The target is a GH18 domain-containing protein from Bacteroidota.

Target sequence: MFPDTFIALNPDKDYKPTSADSVQLYVTQLPSKPYHEIGILYISTKTNRYDAGVVNQNLAILKKVAAKHGADAIIRLDVTDFNIKGVAVSWE

Starting nanobody, numbered sequentially along the chain: QVQLQESGGGLVQAGGSLRLSCAASRSSGWPKQTNWYRQPPGMQRELVATIYGDDIIMYADSVKGRFTISRDRARNTVYLQMNSLKPEDTGVYYCNARTAREPRAYGEQYWGQGTQVTVSS

Here is the predicted structure of the unmutated complex.
């Protein structure tokens, strides 16, 4: 029901979907366990100035999209007034 | 339905430049996200550059500073300017687009036919 915001790094690779509830979020620190990047995530929040409820809703959407494409975590998560960006990763 | 046509590939010596074009047809929606991928000989496709909406541009580390993605909205065309080309840039370059015009089209992606880029040493 929501737009697929996933930009695959390697479009010929298939990953088994994961659970959105299990997707971990990393802002400044990187995961300590081995991982590889699988895609780029982006949501425009142009109409959403700062509002904690809207930010949380958009983060939940990112986790669902990431999980659909096989991610275990989102790293380099960057939240601004106008967009949310991150890198979807899978544990090795 | 979006139809994509790549052009601009060819043979060039190392250090040279090429500009690839990806023209999208008007028969369907306005592409929201356009990506350039490349397939080196014997390898799978890899992301080279992406332009999402008006303001999100990202590049693979291997091409940063050398390649520039841009969009001409009037011509419904996305460009990839490739400078300082290296032999390792050799491959088939594909454009890939997704529209956000129709909710039922979520997950639909459109691929061009590919254009060969060969960089000789």
């Amino acid at each position: 029901m929501f737009p697929d915001t996933f930009i695959a790094l390697n479009p010929d690779k298939d990953y088994k979907p994961t659970s959105a509830d299990s997707v971990q979020l990393y802002v400044t620190q990187l995961p300590s366990k081995p991982y590889h990047e699988i895609g780029i995530l982006y949501i425009s929040t142009k109409t959403n100035r700062y509002d904690a409820g809207v930010v949380n809703q958009n983060l939940a959407i990112l986790k669902k999209v990431a999980a659909k494409h096989g991610a275990d975590a989102i790293i380099r998560l960057d939240v601004t007034d106008f967009n949310i960006k991150g890198v979807a990763v899978s544990w090795e | 339905q979006v139809q994509l046509q790549e052009s601009g590939g060819g043979l060039v010596q190392a250090g040279g430049s090429l500009r690839l074009s990806c023209a999208a047809s008007r028969s369907s929606g306005w592409p929201k996200q356009t990506n350039w991928y490349r397939q080196p000989p014997g390898m799978q496709r890899e992301l080279v550059a992406t332009i999402y909406g008006d303001d999100i541009i990202m590049y693979a580390d291997s091409v940063k500073g050398r390649f520039t993605i841009s969009r001409d909205r009037a011509r419904n065309t996305v460009y990839l300017q490739m400078n300082s080309l290296k032999p390792e840039d050799t491959g088939v370059y594909y454009c890939n687009a997704r529209t956000a015009r129709e909710p039922r089209a979520y997950g639909e992606q459109y691929w061009g036919q590919g254009t060969q880029v060969t960089v000789s040493s």

Nothing here was tested in an assay, and all structures and effects on binding are a model's predictions.

In the presence of M58F/Y106R, predicted binding appears unaffected. In the binder's CDR2, Phe58 rests on target Ile40 as methionine did. In CDR3, Arg106 gives up the tyrosine's packing on target Met1, Phe2 and Pro3, which hints that this contact is dispensable. The starting design is kept.

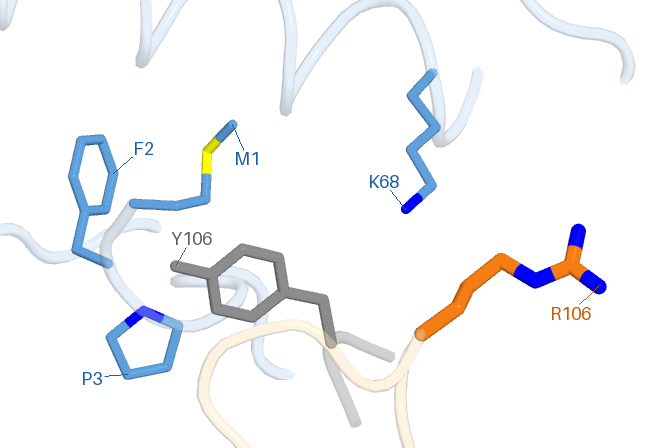
Y106R near target Met1, Phe2, Pro3 and Lys68, with the old side chain gray, the new one orange and target residues blue. Here and below, any dashes link polar atoms that lie close in one sampled model; the discussion ignores those that don't recur across predictions.

With Y106F in place, the binder is predicted to match the starting design. The ring still covers target Met1, Phe2 and Pro3 and also reaches Asp4, so the missing hydroxyl seems to matter little. The mutation is not kept.

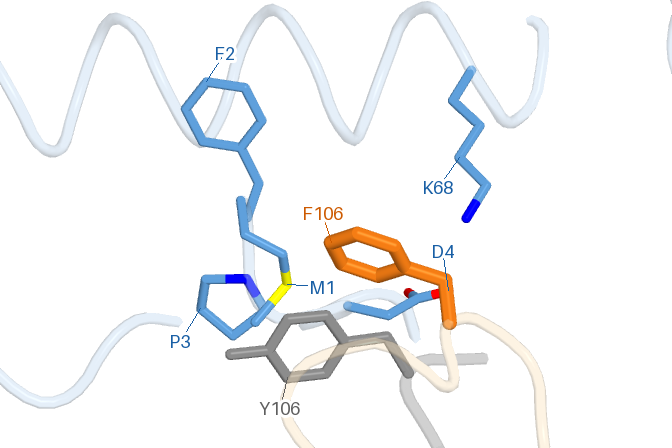
Y106F near target Met1 to Asp4 and Lys68.

For T50L/M58I, the model expects binding to fall. These CDR2 positions keep their respective target partners, Ile7 and Ile40, but the pose shifts. Binder Arg45 loses its packing on target Asp12 and binder Arg98 its hydrogen bond to the backbone of target Asp4, while binder Gln44 gains target Lys13. The new shapes may fit less well, and the pair is dropped.

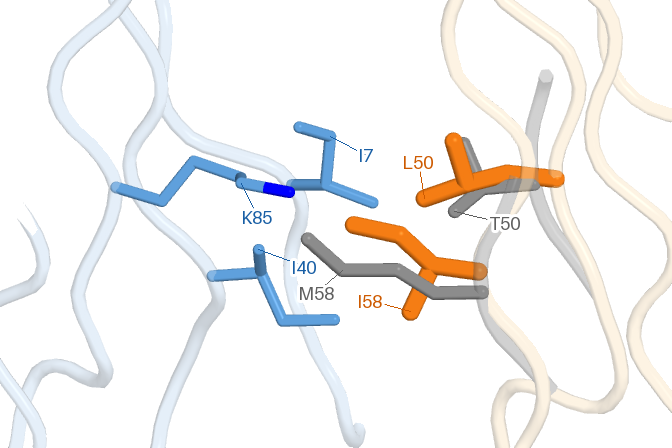
T50L/M58I near target Ile7, Ile40 and Lys85.

The predicted call on Y52N/M58T/R98Y is much weaker binding, and the model cannot place the binder reliably. Smaller polar residues replace the CDR2 side chains that covered target Tyr42 and Ile40. CDR3 also loses Arg98, which formed a salt bridge with target Asp4 and hydrogen-bonded to the backbone of Asp4 and Phe6. Any of these losses could contribute.

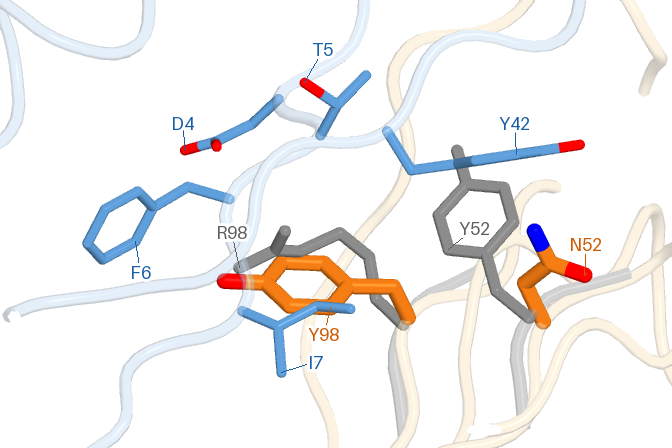
R98Y and Y52N laid onto the earlier pose, near target Asp4 to Ile7 and Tyr42.

T50D/Y52F/Y106F yields a looser binder in the prediction. Binder Asp50 only grazes target Ile7, Phe52 leaves target Tyr42, and Phe106 retains just target Pro3. A new hydrogen bond from binder Arg104 to target Asn58 does not compensate. Since Y106F alone is neutral, suspicion falls on CDR2, particularly the charge beside hydrophobic Ile7.

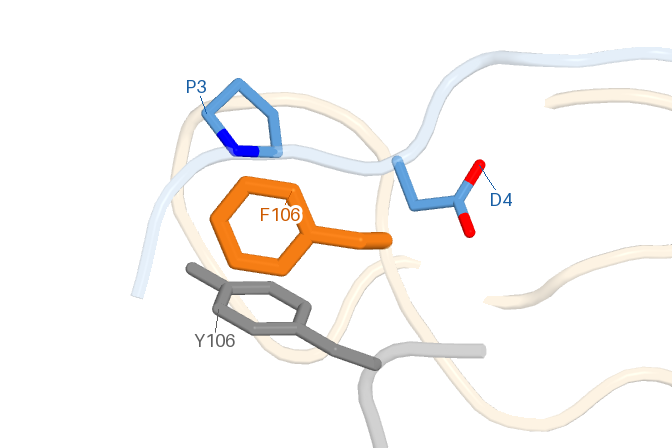
Y106F near target Pro3 and Asp4, with the old binder laid onto the new pose.

In the presence of N35K/M58F, predicted binding is greatly diminished, and no dependable pose emerges. Phe58 was tolerated earlier, which points toward Lys35 in CDR1. The original asparagine lies at the edge of target Ile7, where a long, charged side chain may be hard to accommodate.

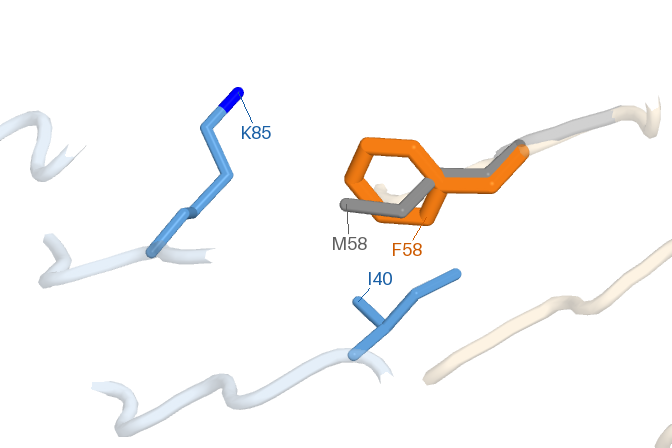
M58F laid onto the earlier pose, near target Ile40 and Lys85.

With N35K/R98F/Y106W in place, the binder is predicted to fall far short of the starting design, again without a trustworthy pose. Lys35 returns, Phe98 cannot reproduce arginine's polar bonds to target Asp4 and Phe6, and Trp106 enlarges the ring that met the target's N-terminus. Their effects cannot be separated.

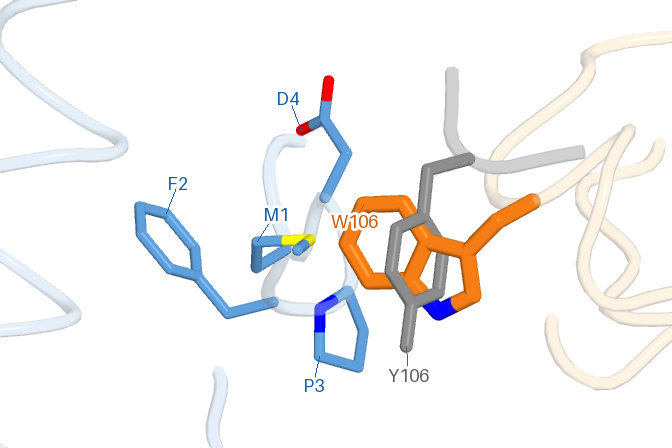
Y106W laid onto the earlier pose, near target Met1 to Asp4.

For Q33P, the model expects binding to rise. In CDR1, proline keeps glutamine's contact with target Ile7 and adds Asp4. The pose shifts: binder Asp55 hydrogen-bonds to target Tyr42, binder Ile57 replaces Ile56 against that ring, and binder Arg98 loses its bond to the backbone of target Asp4. A compact, rigid residue may seat the loop better. This becomes the best design so far.

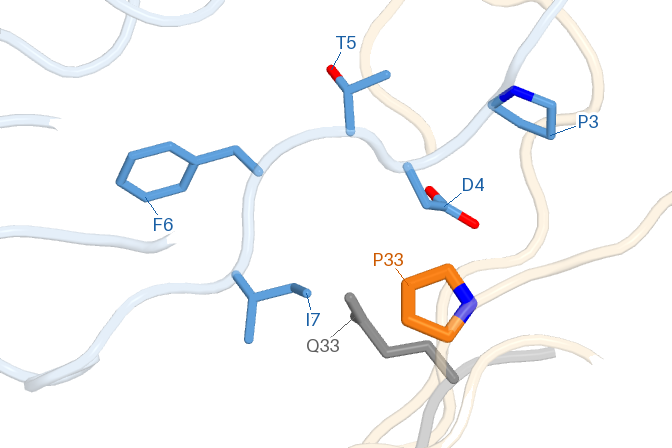
Q33P near target Pro3 to Ile7.

The predicted call on M58W/Y106D is stronger binding. Binder Trp58 spans target Leu9 and Ile40, where methionine reached only Ile40. Binder Tyr106, by now resting on target Lys68 and His69, becomes an aspartate that merely brushes target Asp4 and Lys68. The indole's wider hydrophobic coverage is a plausible cause, though neither mutation is tested alone. Both are carried forward with Q33P.

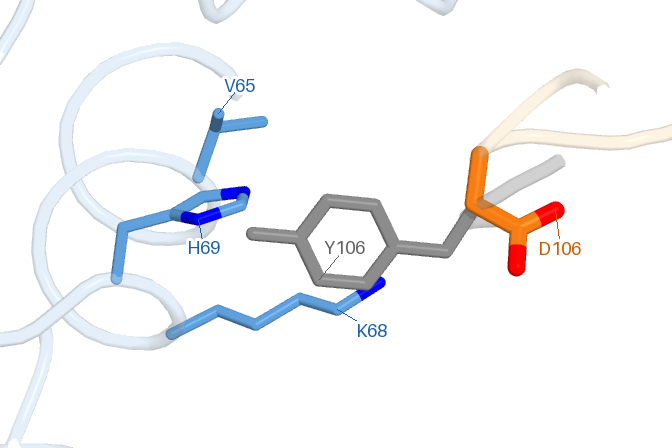
Y106D near target Val65, Lys68 and His69.

K32W/G107M yields a binder predicted to equal the best design so far. CDR1 position 32 has no lasting target contact as lysine or tryptophan. Met107 in CDR3 newly packs on target Asp4, but a nonpolar chain probably gains little from an acidic partner. Neither is kept.

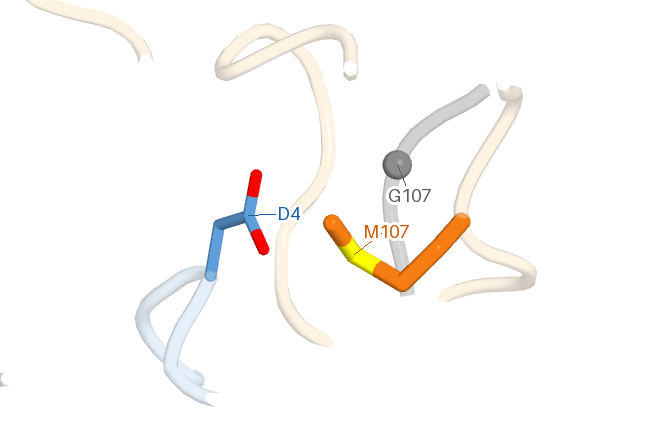
G107M near target Asp4.

In the presence of D106E, predicted binding appears unchanged. The longer side chain turns a glancing contact with target Lys68 into a salt bridge. Such pairs often add little when water competes for both charges, which may apply here. Asp106 stays.

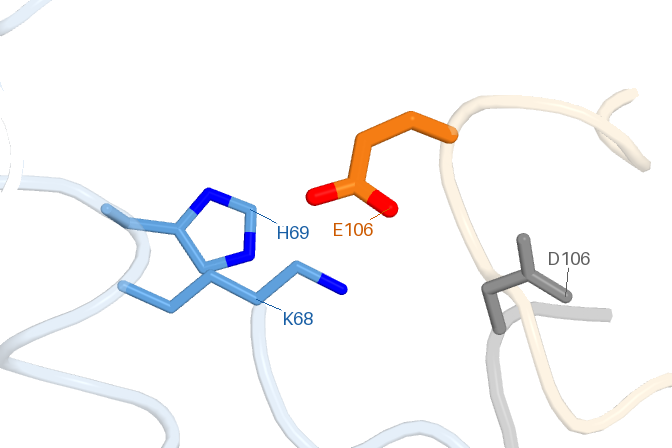
D106E near target Lys68 and His69, with the old binder laid onto the new pose.

With Y52M/A105G in place, the binder is expected to match the best design so far. Binder Met52 keeps target Tyr42 and adds Ile7, while Gly105 in CDR3 gives up faint contacts with target Pro3 and Asp4. The pose shifts, and binder Asp54 takes over the hydrogen bond and packing on Tyr42 from Asp55 and Ile57. This looks like an even exchange and is not adopted.

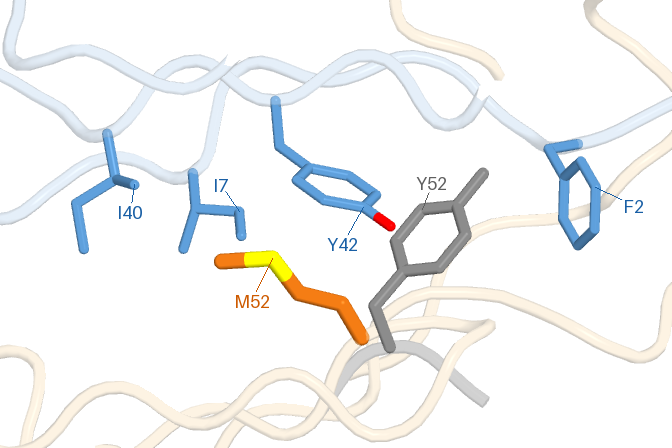
Y52M near target Phe2, Ile7, Ile40 and Tyr42.

For P33N/Y52N, the model expects binding to hold. Binder Asn33 packs on target Asp4 and Ile7, so proline is apparently not the only option. Binder Asn52 scarcely reaches target Tyr42, but binder Asp54 and Ile56 engage it in place of Asp55 and Ile57, perhaps covering the loss. The best design so far is unchanged.

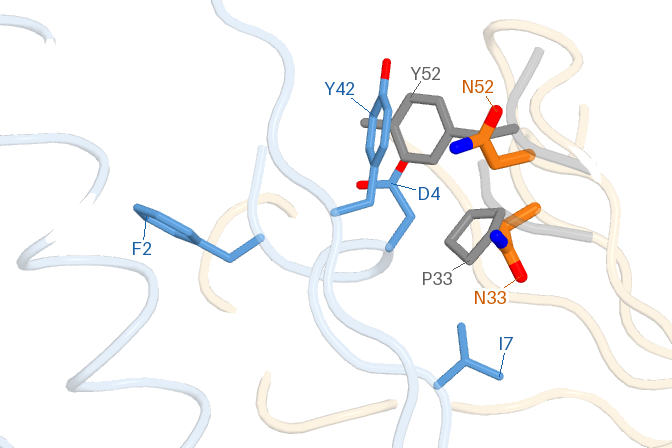
P33N/Y52N near target Phe2, Asp4, Ile7 and Tyr42.

The predicted call on D55N/R98P/D106L is weaker binding. Binder Asn55 loses aspartate's hydrogen bond to target Tyr42, Pro98 loses arginine's salt bridge and packing with target Asp4, and Leu106 only skims target Ala8 in a shifted pose. Given how tolerant position 106 has been, the lost polar bonds are the likelier cause.

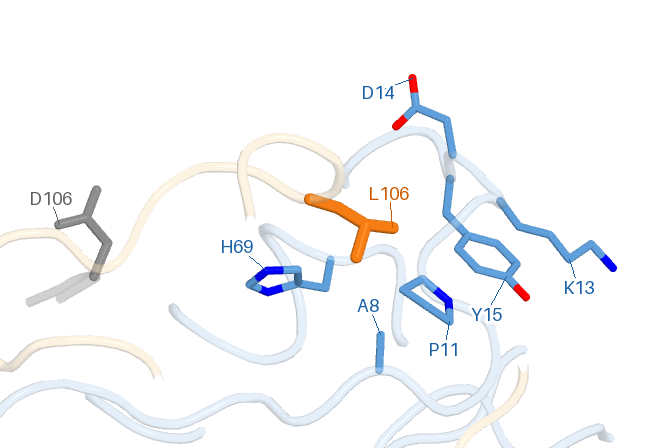
D106L near target Ala8, Pro11, Lys13 to Tyr15 and His69, with the old binder laid onto the new pose.

N35D/A100V yields a far looser binder in the prediction, with no reliable pose. Ala100 in CDR3 had no stable target contact to lose. Binder Asp35 puts a charge where asparagine bordered target Ile7, as lysine did earlier. Either charge may be unwelcome, though position 35 is never changed alone.

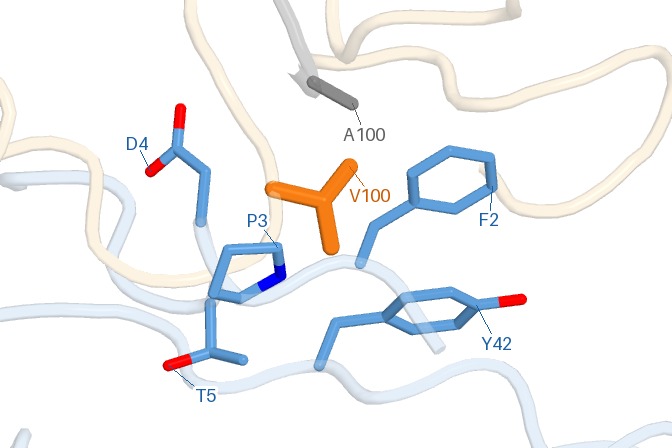
A100V laid onto the earlier pose, near target Phe2 to Thr5 and Tyr42.

In the presence of T50I/G53D/A100I, predicted binding is enhanced. Binder Ile50 reaches target Ile40 as well as threonine's partner Ile7, and Ile100 gains target Met1. Position 53 in CDR2 stays off the target. As the pose shifts, binder Pro33 leaves Ile7, Tyr52 gains target Asp4, and Asp54 replaces Asp55 and Ile57 on target Tyr42. Added hydrophobic packing may explain the gain. Leu50 accompanied a loss earlier, so shape or context probably matters too. All three mutations are carried forward.

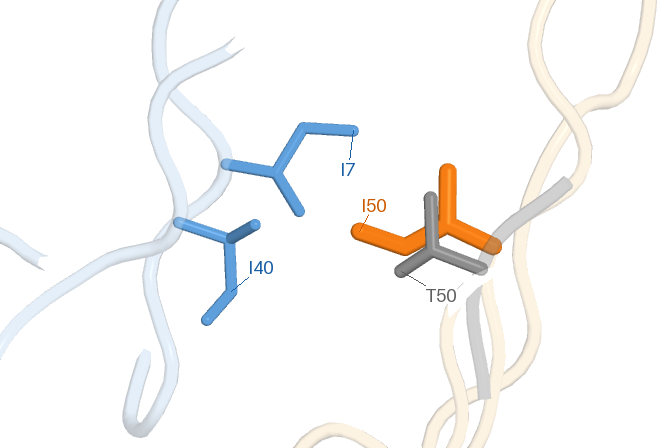
T50I near target Ile7 and Ile40.

With T34D/D54T in place, the binder is predicted to underperform the best design so far. In CDR1, Asp34 loses threonine's light contact with target Asp4, possibly through charge repulsion. Binder Thr54 still hydrogen-bonds to target Tyr42 but no longer packs on it. Binder Ile50 also loses target Ile40, and Tyr52 loses Asp4. Fresh contacts with Ile7 and Asp4 apparently fail to compensate, and the pair is dropped.

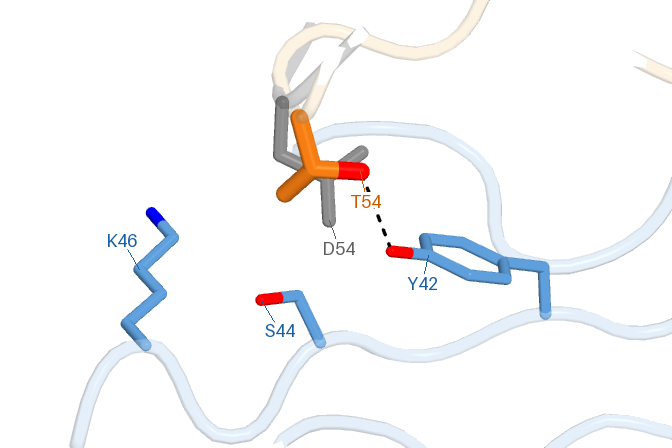
D54T near target Tyr42, Ser44 and Lys46.

The best design overall carries Q33P/T50I/G53D/M58W/A100I/Y106D. It is predicted to bind far better than the starting nanobody, with a confidently modelled interface.

Its sequence: QVQLQESGGGLVQAGGSLRLSCAASRSSGWPKPTNWYRQPPGMQRELVAIIYDDDIIWYADSVKGRFTISRDRARNTVYLQMNSLKPEDTGVYYCNARTIREPRADGEQYWGQGTQVTVSS

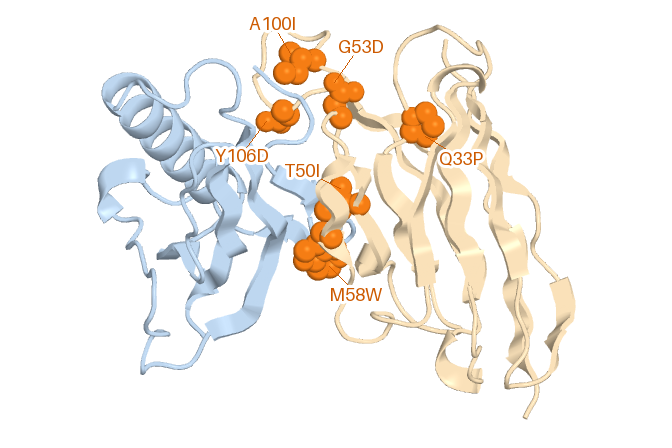
The final complex, with the target pale blue, the binder pale orange and side chains that differ from the start as orange spheres.

The predictions favor a binder that grips the target's N-terminal stretch with its framework, through residues that none of these designs mutates. Binder Tyr37 hydrogen-bonds to the backbone of target Ala8, and Leu47 pairs backbone to backbone with target Leu9 while packing on it and Ile7. Tyr37 and Trp111 cover target Pro11, and Arg45 forms a salt bridge with target Asp12, with Gln44 packed alongside.

In CDR2, they favor hydrophobic coverage of target Ile7, Leu9 and Ile40, supplied by Ile50 and Trp58. Target Tyr42 suits a hydrogen-bond partner plus packing, here from binder Asp54, Tyr52 and Ile56, although position 52 can vary. In CDR3, Ile100 covers target Met1, and Arg98 packs on target Pro3 and bonds to its backbone. Extra contacts at binder positions 106 and 107 bring no clear predicted benefit.

The changes to avoid are a charge at binder position 35 or 50, replacement of Arg98, and probably an acid at 34 or loss of the aspartate engaging target Tyr42. Each appears only in combination with other mutations, so these cautions remain inferences.